User: The target is the head-tail connector protein from Tissierellales.

Target sequence: MINLQETKEWLRVDYDEDDTQIQLLIDTAETYLRDSIDDFDIKLVNDKFKNKAKLVMLVLVTNWYDNREFTELNVDEKVRYTINSLIQQMKHGYYGDINE

Starting minibinder: SLNLSKKAREKQEELKEQVRKWMEEGISAKDIKSRVFRMITKFLLNPDPDPGFDEFVADIFDLMERLVEKMKGDEEEIEEGLKEFLNQ

Computed backbone of the complex, before any changes:
């Protein structure tokens, strides 16, 4: 879905020390979406869905990476609301005739 | 996918202003691109919890999708996408 190097560019990380952690966050983000959206792997055939999923994964990884040492509950609540909103849009979005 | 909510338009204008400043400072188009995506991701992660929340999130995400599409390619193509964004 998203690879380590493009994710590091998104995060603006130009060193290698966090590569294992970033890869774990990438894998975790994909699992999170797969568990949250029915027929996720089938829907990935649709390019619009796939591109949205990639961007939502990047948002998730950004949040978890930036907050890897941060414990305030208020940040977690705002993130949960945003991610749920994005997931609902992906679940109910029209993706054409493949669902396109 | 065109008419942004008032709050989303305010964030779009904030982003344009910052892009103008970075271009004037001579920061490379590739570096400006990465800064832009960092900013717009932060808008999504720190939304106001008001009645327009879902509309704001949808609008900012739509803006992000459009910017990703506009800034594909090499340095020259990214610069052209940034200029087009400023002229919207």
């Amino acid at each position: 879905m998203i690879n380590l190097q493009e994710t590091k560019e998104w995060l603006r990380v130009d060193y290698d020390e966090d590569d294992t952690q970033i890869q774990l966050l990438i894998d975790t983000a994909e699992t999170y979406l797969r568990d949250s959206i029915d027929d996720f792997d089938i829907k990935l055939v649709n390019d619009k869905f796939k591109n949205k999923a990639k961007l939502v994964m990047l948002v998730l990884v950004t949040n978890w990476y930036d907050n890897r040492e941060f414990t305030e509950l208020n940040v977690d609540e705002k993130v949960r609301y945003t991610i749920n909103s994005l997931i609902q849009q992906m679940k109910h979005g029209y993706y054409g005739d493949i669902n396109e | 996918s065109l008419n942004l909510s008032k709050k989303a338009r305010e964030k779009q204008e904030e982003l344009k202003e910052q892009v103008r400043k970075w271009m004037e400072e001579g920061i490379s188009a590739k570096d400006i691109k990465s800064r832009v995506f960092r900013m717009i991701t932060k808008f999504l992660l720190n939304p106001d919890p008001d009645p327009g929340f879902d509309e704001f999130v949808a609008d900012i995400f739509d803006l992000m999708e459009r910017l990703v599409e506009k800034m594909k390619g090499d340095e020259e193509e990214i610069e052209e996408g940034l200029k087009e964004f400023l002229n919207q």

Reply: Every structure and effect described here comes from computational prediction, not from measurement.

User: What is your best estimate: does L45R with V57N strengthen, weaken or preserve binding?

Reply: Weakens, by this estimate. L45, on binder helix 2, rests against target V59, N63 and V79, whereas arginine finds no steady partner. On helix 3, position 57 trades packing against target S85 and L86 for a hydrogen bond to S85. The pose shifts, and polar side chains probably suit this largely greasy surface poorly.

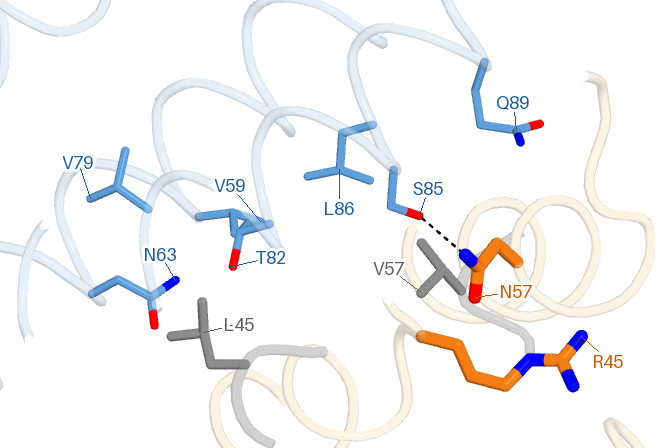
V57N and L45R (old side chains gray, new orange) with target residues in blue, including V59, V79, S85 and L86. The close-ups each come from a single predicted structure, whose polar contacts are dashed; the text goes by what most predictions agree on, which may be fewer bonds.

User: Does the R38L, L44V design bind more tightly than the incumbent?

Reply: No; predicted binding is far weaker. Binder R38, on helix 2, lies against target R12 and forms a salt bridge with D66. Leucine loses both and only grazes target T62. Binder V44 keeps the backbone hydrogen bond to target T82 and adds contact with V59, so the lost charge pair is the likelier cause.

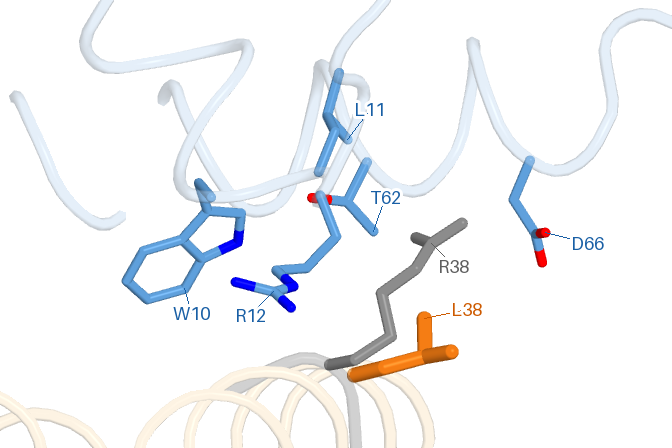
R38L with target R12, T62 and D66.

User: Do R35Y and R38Y make it bind better?

Reply: No, it is predicted to bind worse. Binder Y35 replaces a like-charge approach to target R12 with packing and a hydrogen bond, and binder Y38 hydrogen-bonds to target D66. However, the salt bridges from binder R38 to D66 and binder D31 to R12 disappear, which may outweigh those additions.

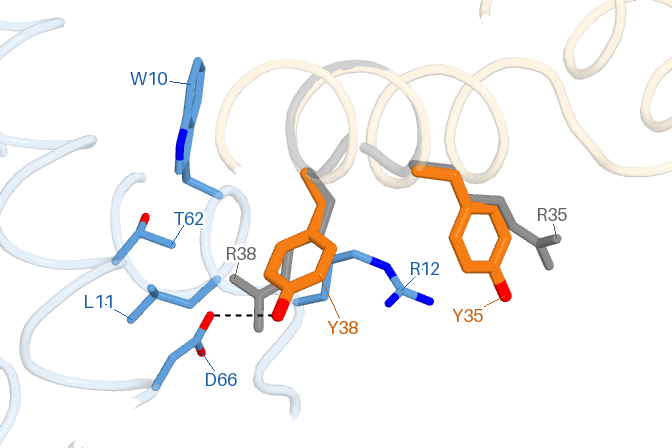
R38Y and R35Y with target R12, T62 and D66.

User: Would F61T with E65Q be a gain or a loss?

Reply: A large predicted loss. On binder helix 3, F61 spans target K52, L55, V56 and L86, while the smaller threonine reaches only L86. Neutral Q65 gives up the salt bridge to target K52. Both losses plausibly contribute.

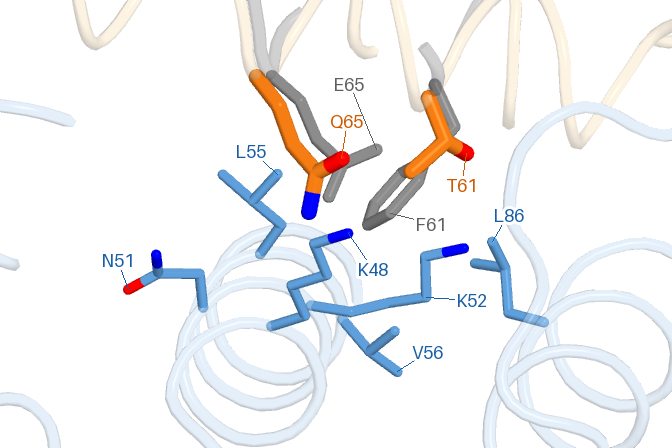
F61T and E65Q with target K52, L55, V56 and L86.

User: Would you expect F37Q with L45A to destabilise the complex?

Reply: Yes, it is predicted to be greatly destabilised. Binder position 37 still meets target W10, but alanine at 45 loses target V59 and merely brushes N63, K78 and V79. Removing leucine's bulk probably leaves that patch underfilled.

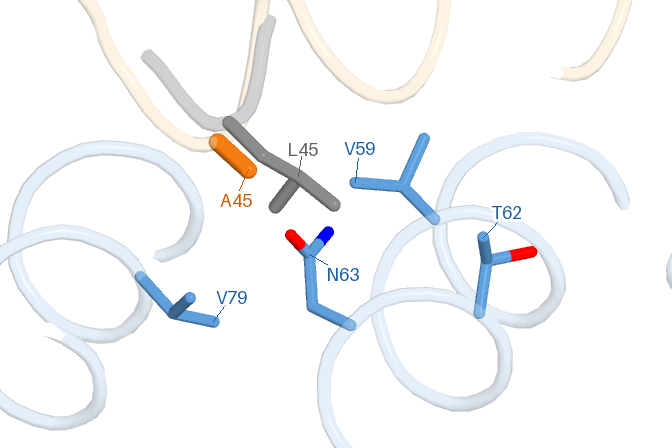
L45A with target V59, T62, N63 and V79.

User: Would ordering D48E with F53H give me a better binder?

Reply: Yes, a better binder by prediction, and it becomes the incumbent. Binder loop position 48 has no steady target contact before or after, and H53 keeps target Y81 but loses T82. Elsewhere, binder K33 and S34 gain contacts with target W10, and binder F37 with target L58, while several contacts with target R12 fade. These shifts do not clearly explain the gain or single out either edit.

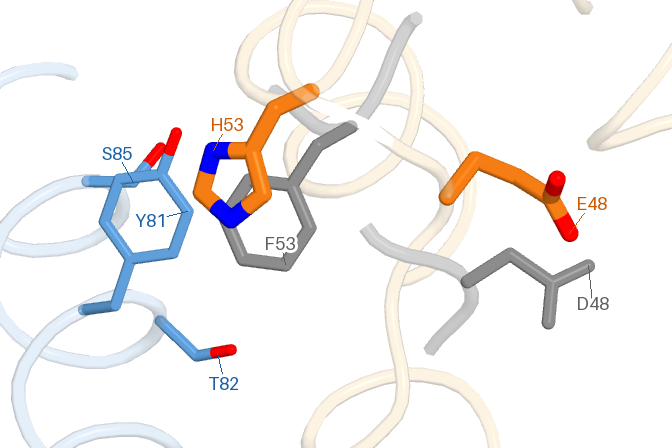
F53H and D48E with target Y81, T82 and S85.

User: By your estimate, does S28N with F61N strengthen, weaken or preserve binding?

Reply: Weakens it greatly, by this estimate. In the incumbent, loop residue S28 only skims target R12, while binder F61 covers target K52, L55, V56 and L86. The edited binder cannot be placed reliably, so its contacts are unknown. Losing the aromatic ring is the likelier cause.

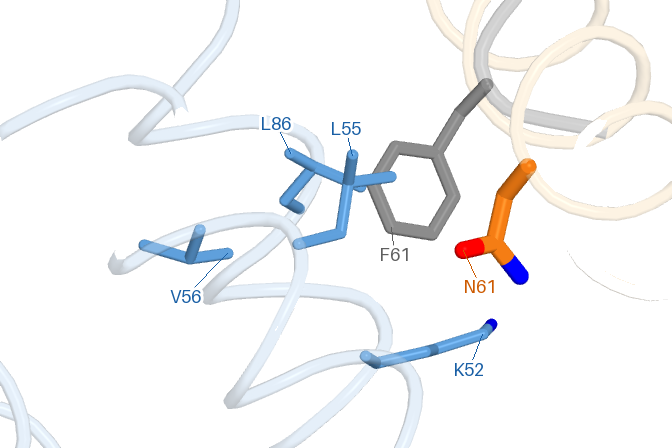
F61N with target K52, L55, V56 and L86.

User: Does the F37Y, V68I design bind more tightly than the incumbent?

Reply: No; modelled binding is much weaker. The incumbent's F37 touches target W10, L58, V59 and T62, but tyrosine retains only W10. Binder I68 keeps target L55 and loses W10, and binder K33 and S34 also lose their W10 contacts. A looser fit around that tryptophan may contribute.

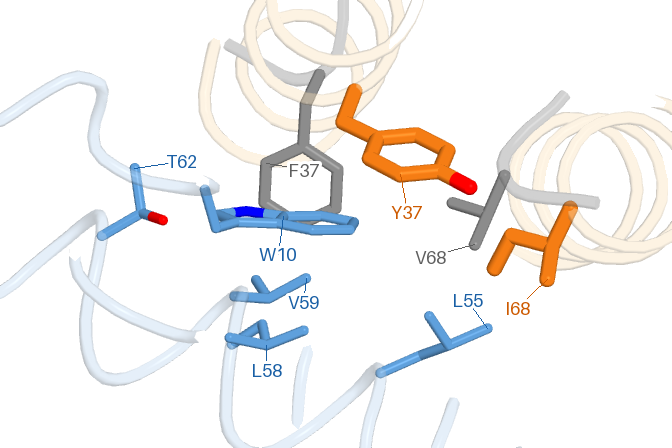
F37Y and V68I with target W10, L55, L58, V59 and T62.

User: Do F37N and P47A improve binding?

Reply: Yes, predicted binding goes up, and both edits join the incumbent. Binder N37 keeps only target W10, and loop residue A47 adds a faint touch of target K78 to that of T82. Binder S34 and R38 regain contacts with target R12. That may help, though the contacts leave the gain largely unexplained. A ring at 37 appears dispensable.

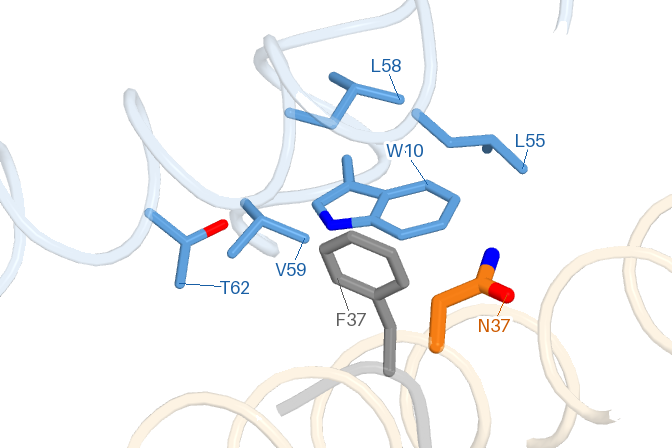
F37N with target W10, L58, V59 and T62.

User: Would E25Q with S34T be a gain or a loss?

Reply: Neither one, as modelled, so the incumbent stays. Position 25, on binder helix 1, has no lasting target contact either way. Threonine at 34 offers a hydroxyl just as serine does, preserving the hydrogen bond and packing with target R12.

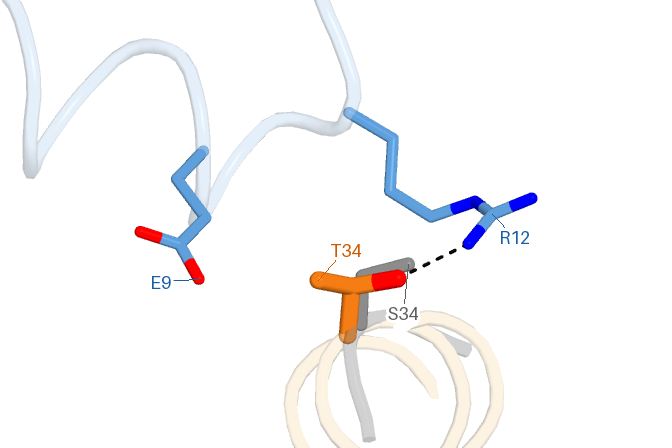
S34T with target E9 and R12.

User: Would you expect N37G with L45A to destabilise the complex?

Reply: Yes, the complex is expected to be less stable. Binder G37 hardly reaches target W10, and A45 has only glancing contacts where leucine sits against target V59, T62, N63 and V79. Binder K42 also loses its salt bridge to target D66. Both edits remove packing, and glycine may loosen the helix too.

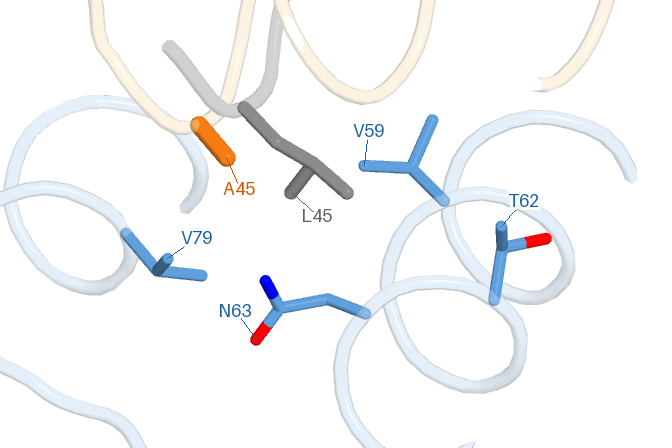
L45A with target V59, T62, N63 and V79.

User: Would ordering T41D with D54H give me a better binder than I have now?

Reply: No, a far worse one by prediction. Binder D41 keeps threonine's hydrogen bond to target W10 and its packing against V59 and T62, and adds a hydrogen bond to T62. Binder H54 still bonds to target S85 and now reaches Q89. The contacts do not explain the drop, though burying a charge at 41 could cost more than the extra bond repays.

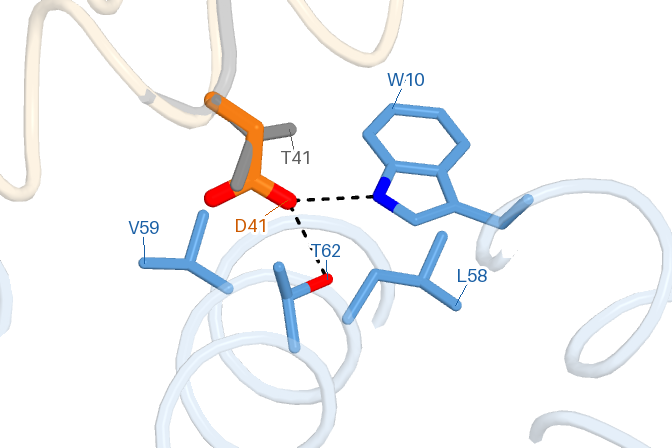
T41D with target W10, V59 and T62.

User: What is your estimate for R35P with L44I: is binding strengthened, weakened or preserved?

Reply: Greatly weakened, by this estimate. Proline removes a positive charge near target R12 and rests against it, but binder D31 and S34 lose their polar links to R12. Binder I44 touches target V59 and loses the backbone hydrogen bond to T82. Proline lacks a backbone NH and may distort helix 2.

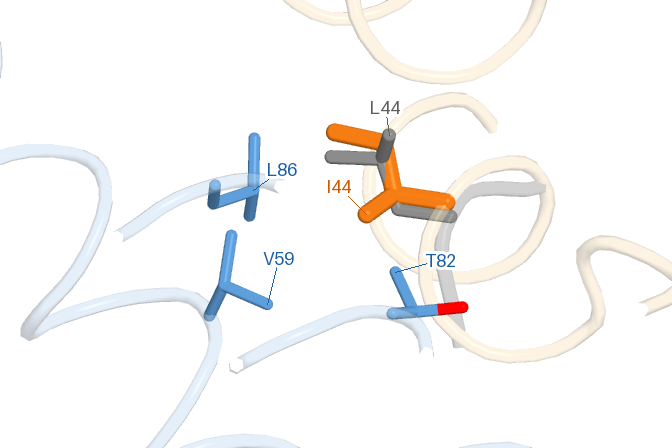
L44I with target V59, T82 and L86.

User: Does the S34D, R38Y design bind more tightly than the incumbent?

Reply: No, computed binding is essentially unchanged, and the incumbent stays. Binder D34 leaves target R12 and sits near the like-charged E9. Binder Y38 exchanges the salt bridge with target D66 for a hydrogen bond and lies against R12, T62 and D66. That broader packing may offset the losses.

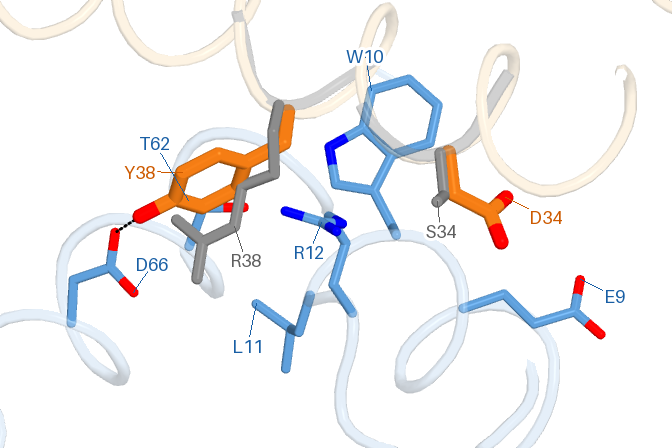
R38Y and S34D with target E9, R12, T62 and D66.

User: Do S34D and P49N make it bind better?

Reply: No, it is predicted to bind worse. Binder D34 still touches target R12 but lacks serine's hydrogen bond. In the binder loop, N49 keeps target Y81 and loses K78. Since S34D also appears in a design that holds level, losing proline's packing and rigidity may matter, though neither edit is tested alone.

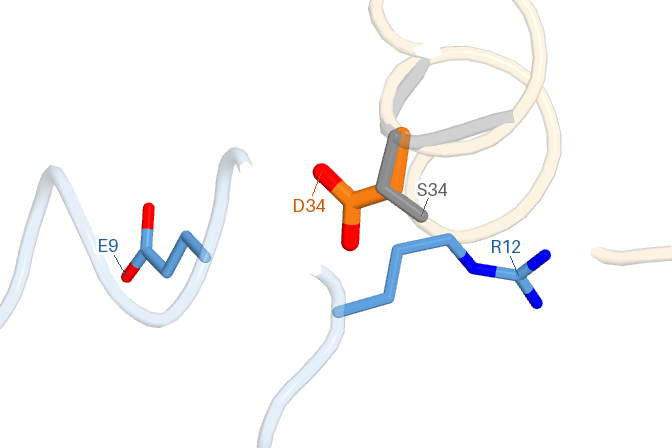
S34D with target E9 and R12.

User: Would R35M with L45W be a gain or a loss?

Reply: A large loss, as computed. Binder M35 removes the like charge beside target R12 but scarcely touches it. Binder W45 loses target V59 and extends onto D66. The binder's T41 hydrogen bond to target W10 and its K42 salt bridge to target D66 both vanish, suggesting that tryptophan is too bulky here.

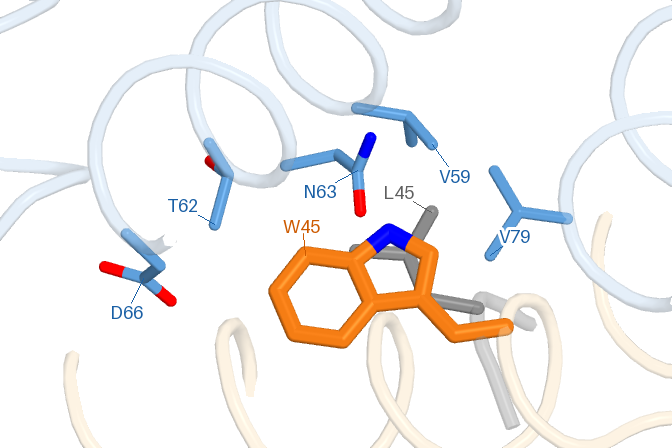
L45W with target V59, N63, D66 and V79.

User: Would you expect R38D with L45V to destabilise the complex?

Reply: Yes, severe destabilisation is predicted. Binder D38 puts a negative charge beside target D66, where arginine forms a salt bridge, and loses target L11 and R12. The shorter V45 retains only target V79. Repulsion and poorer filling probably combine.

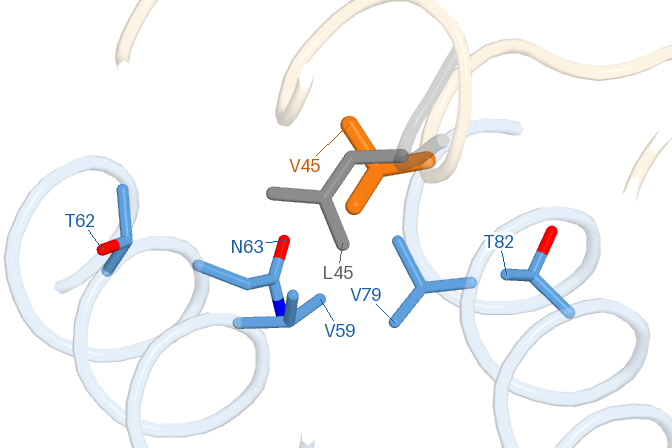
L45V with target V59, T62, N63 and V79.

User: Would ordering M64I with E65R give me a better binder?

Reply: No, it is predicted to be much worse. Binder M64 reaches target W10, L55 and V59, whereas the branched isoleucine meets only L55. Binder R65 turns the salt bridge with target K52 into a meeting of positive charges. Either change could hurt.

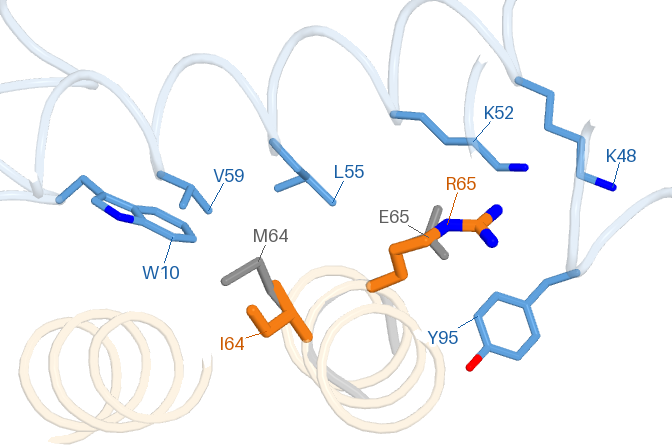
E65R and M64I with target W10, K52, L55 and V59.

User: Which design comes out best overall?

Reply: The incumbent carrying F37N, P47A, D48E and F53H, which is predicted to bind better than the start. In its confidently modelled interface, binder E48 forms a salt bridge with target K78, and binder H53 lies against target Y81 and T82, hydrogen-bonding to the latter. Neither polar link appears when those edits first enter.

Final sequence: SLNLSKKAREKQEELKEQVRKWMEEGISAKDIKSRVNRMITKFLLNAEPDPGHDEFVADIFDLMERLVEKMKGDEEEIEEGLKEFLNQ

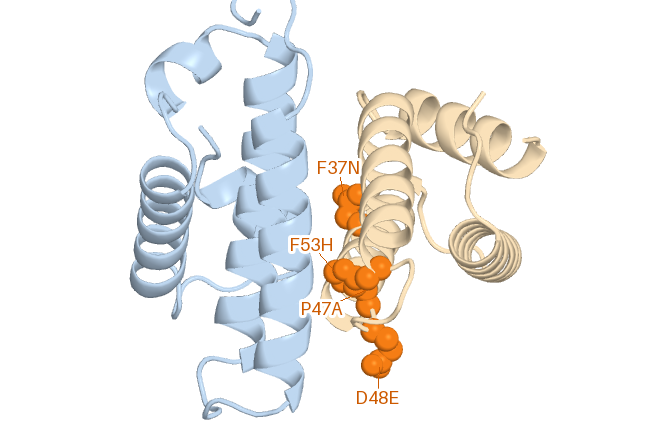
The whole final complex, with the target pale blue, the binder pale orange and side chains that differ from the start as orange spheres.

User: What does this target want from a binder?

Reply: Because the edits come in pairs, preferences at single positions are inferences. The predictions favor a well-fitted hydrophobic core on binder helices 2 and 3. That means leucine at 45 against target V59 and V79, phenylalanine at 61 across target L55, V56 and L86, and flexible methionine at 64 reaching target W10. Binder V57 and V68 extend that surface, and a neutral T41 hydrogen-bonds to target W10.

Around the core, they favor complementary charges: binder D31 with target R12, binder R38 and K42 with target D66, binder E48 with target K78, and binder E65 with target K52. On the binder, serine or threonine suits 34, asparagine is accommodated at 37 and histidine at 53, and proline seems worth keeping at 49. Tyrosine at 38 is tolerated in one pairing but not another.

The predictions disfavor designs that shrink, enlarge or charge binder position 45, make 61 small and polar, reverse the charge at 38 or 65, put an acid at 41, or insert proline into helix 2.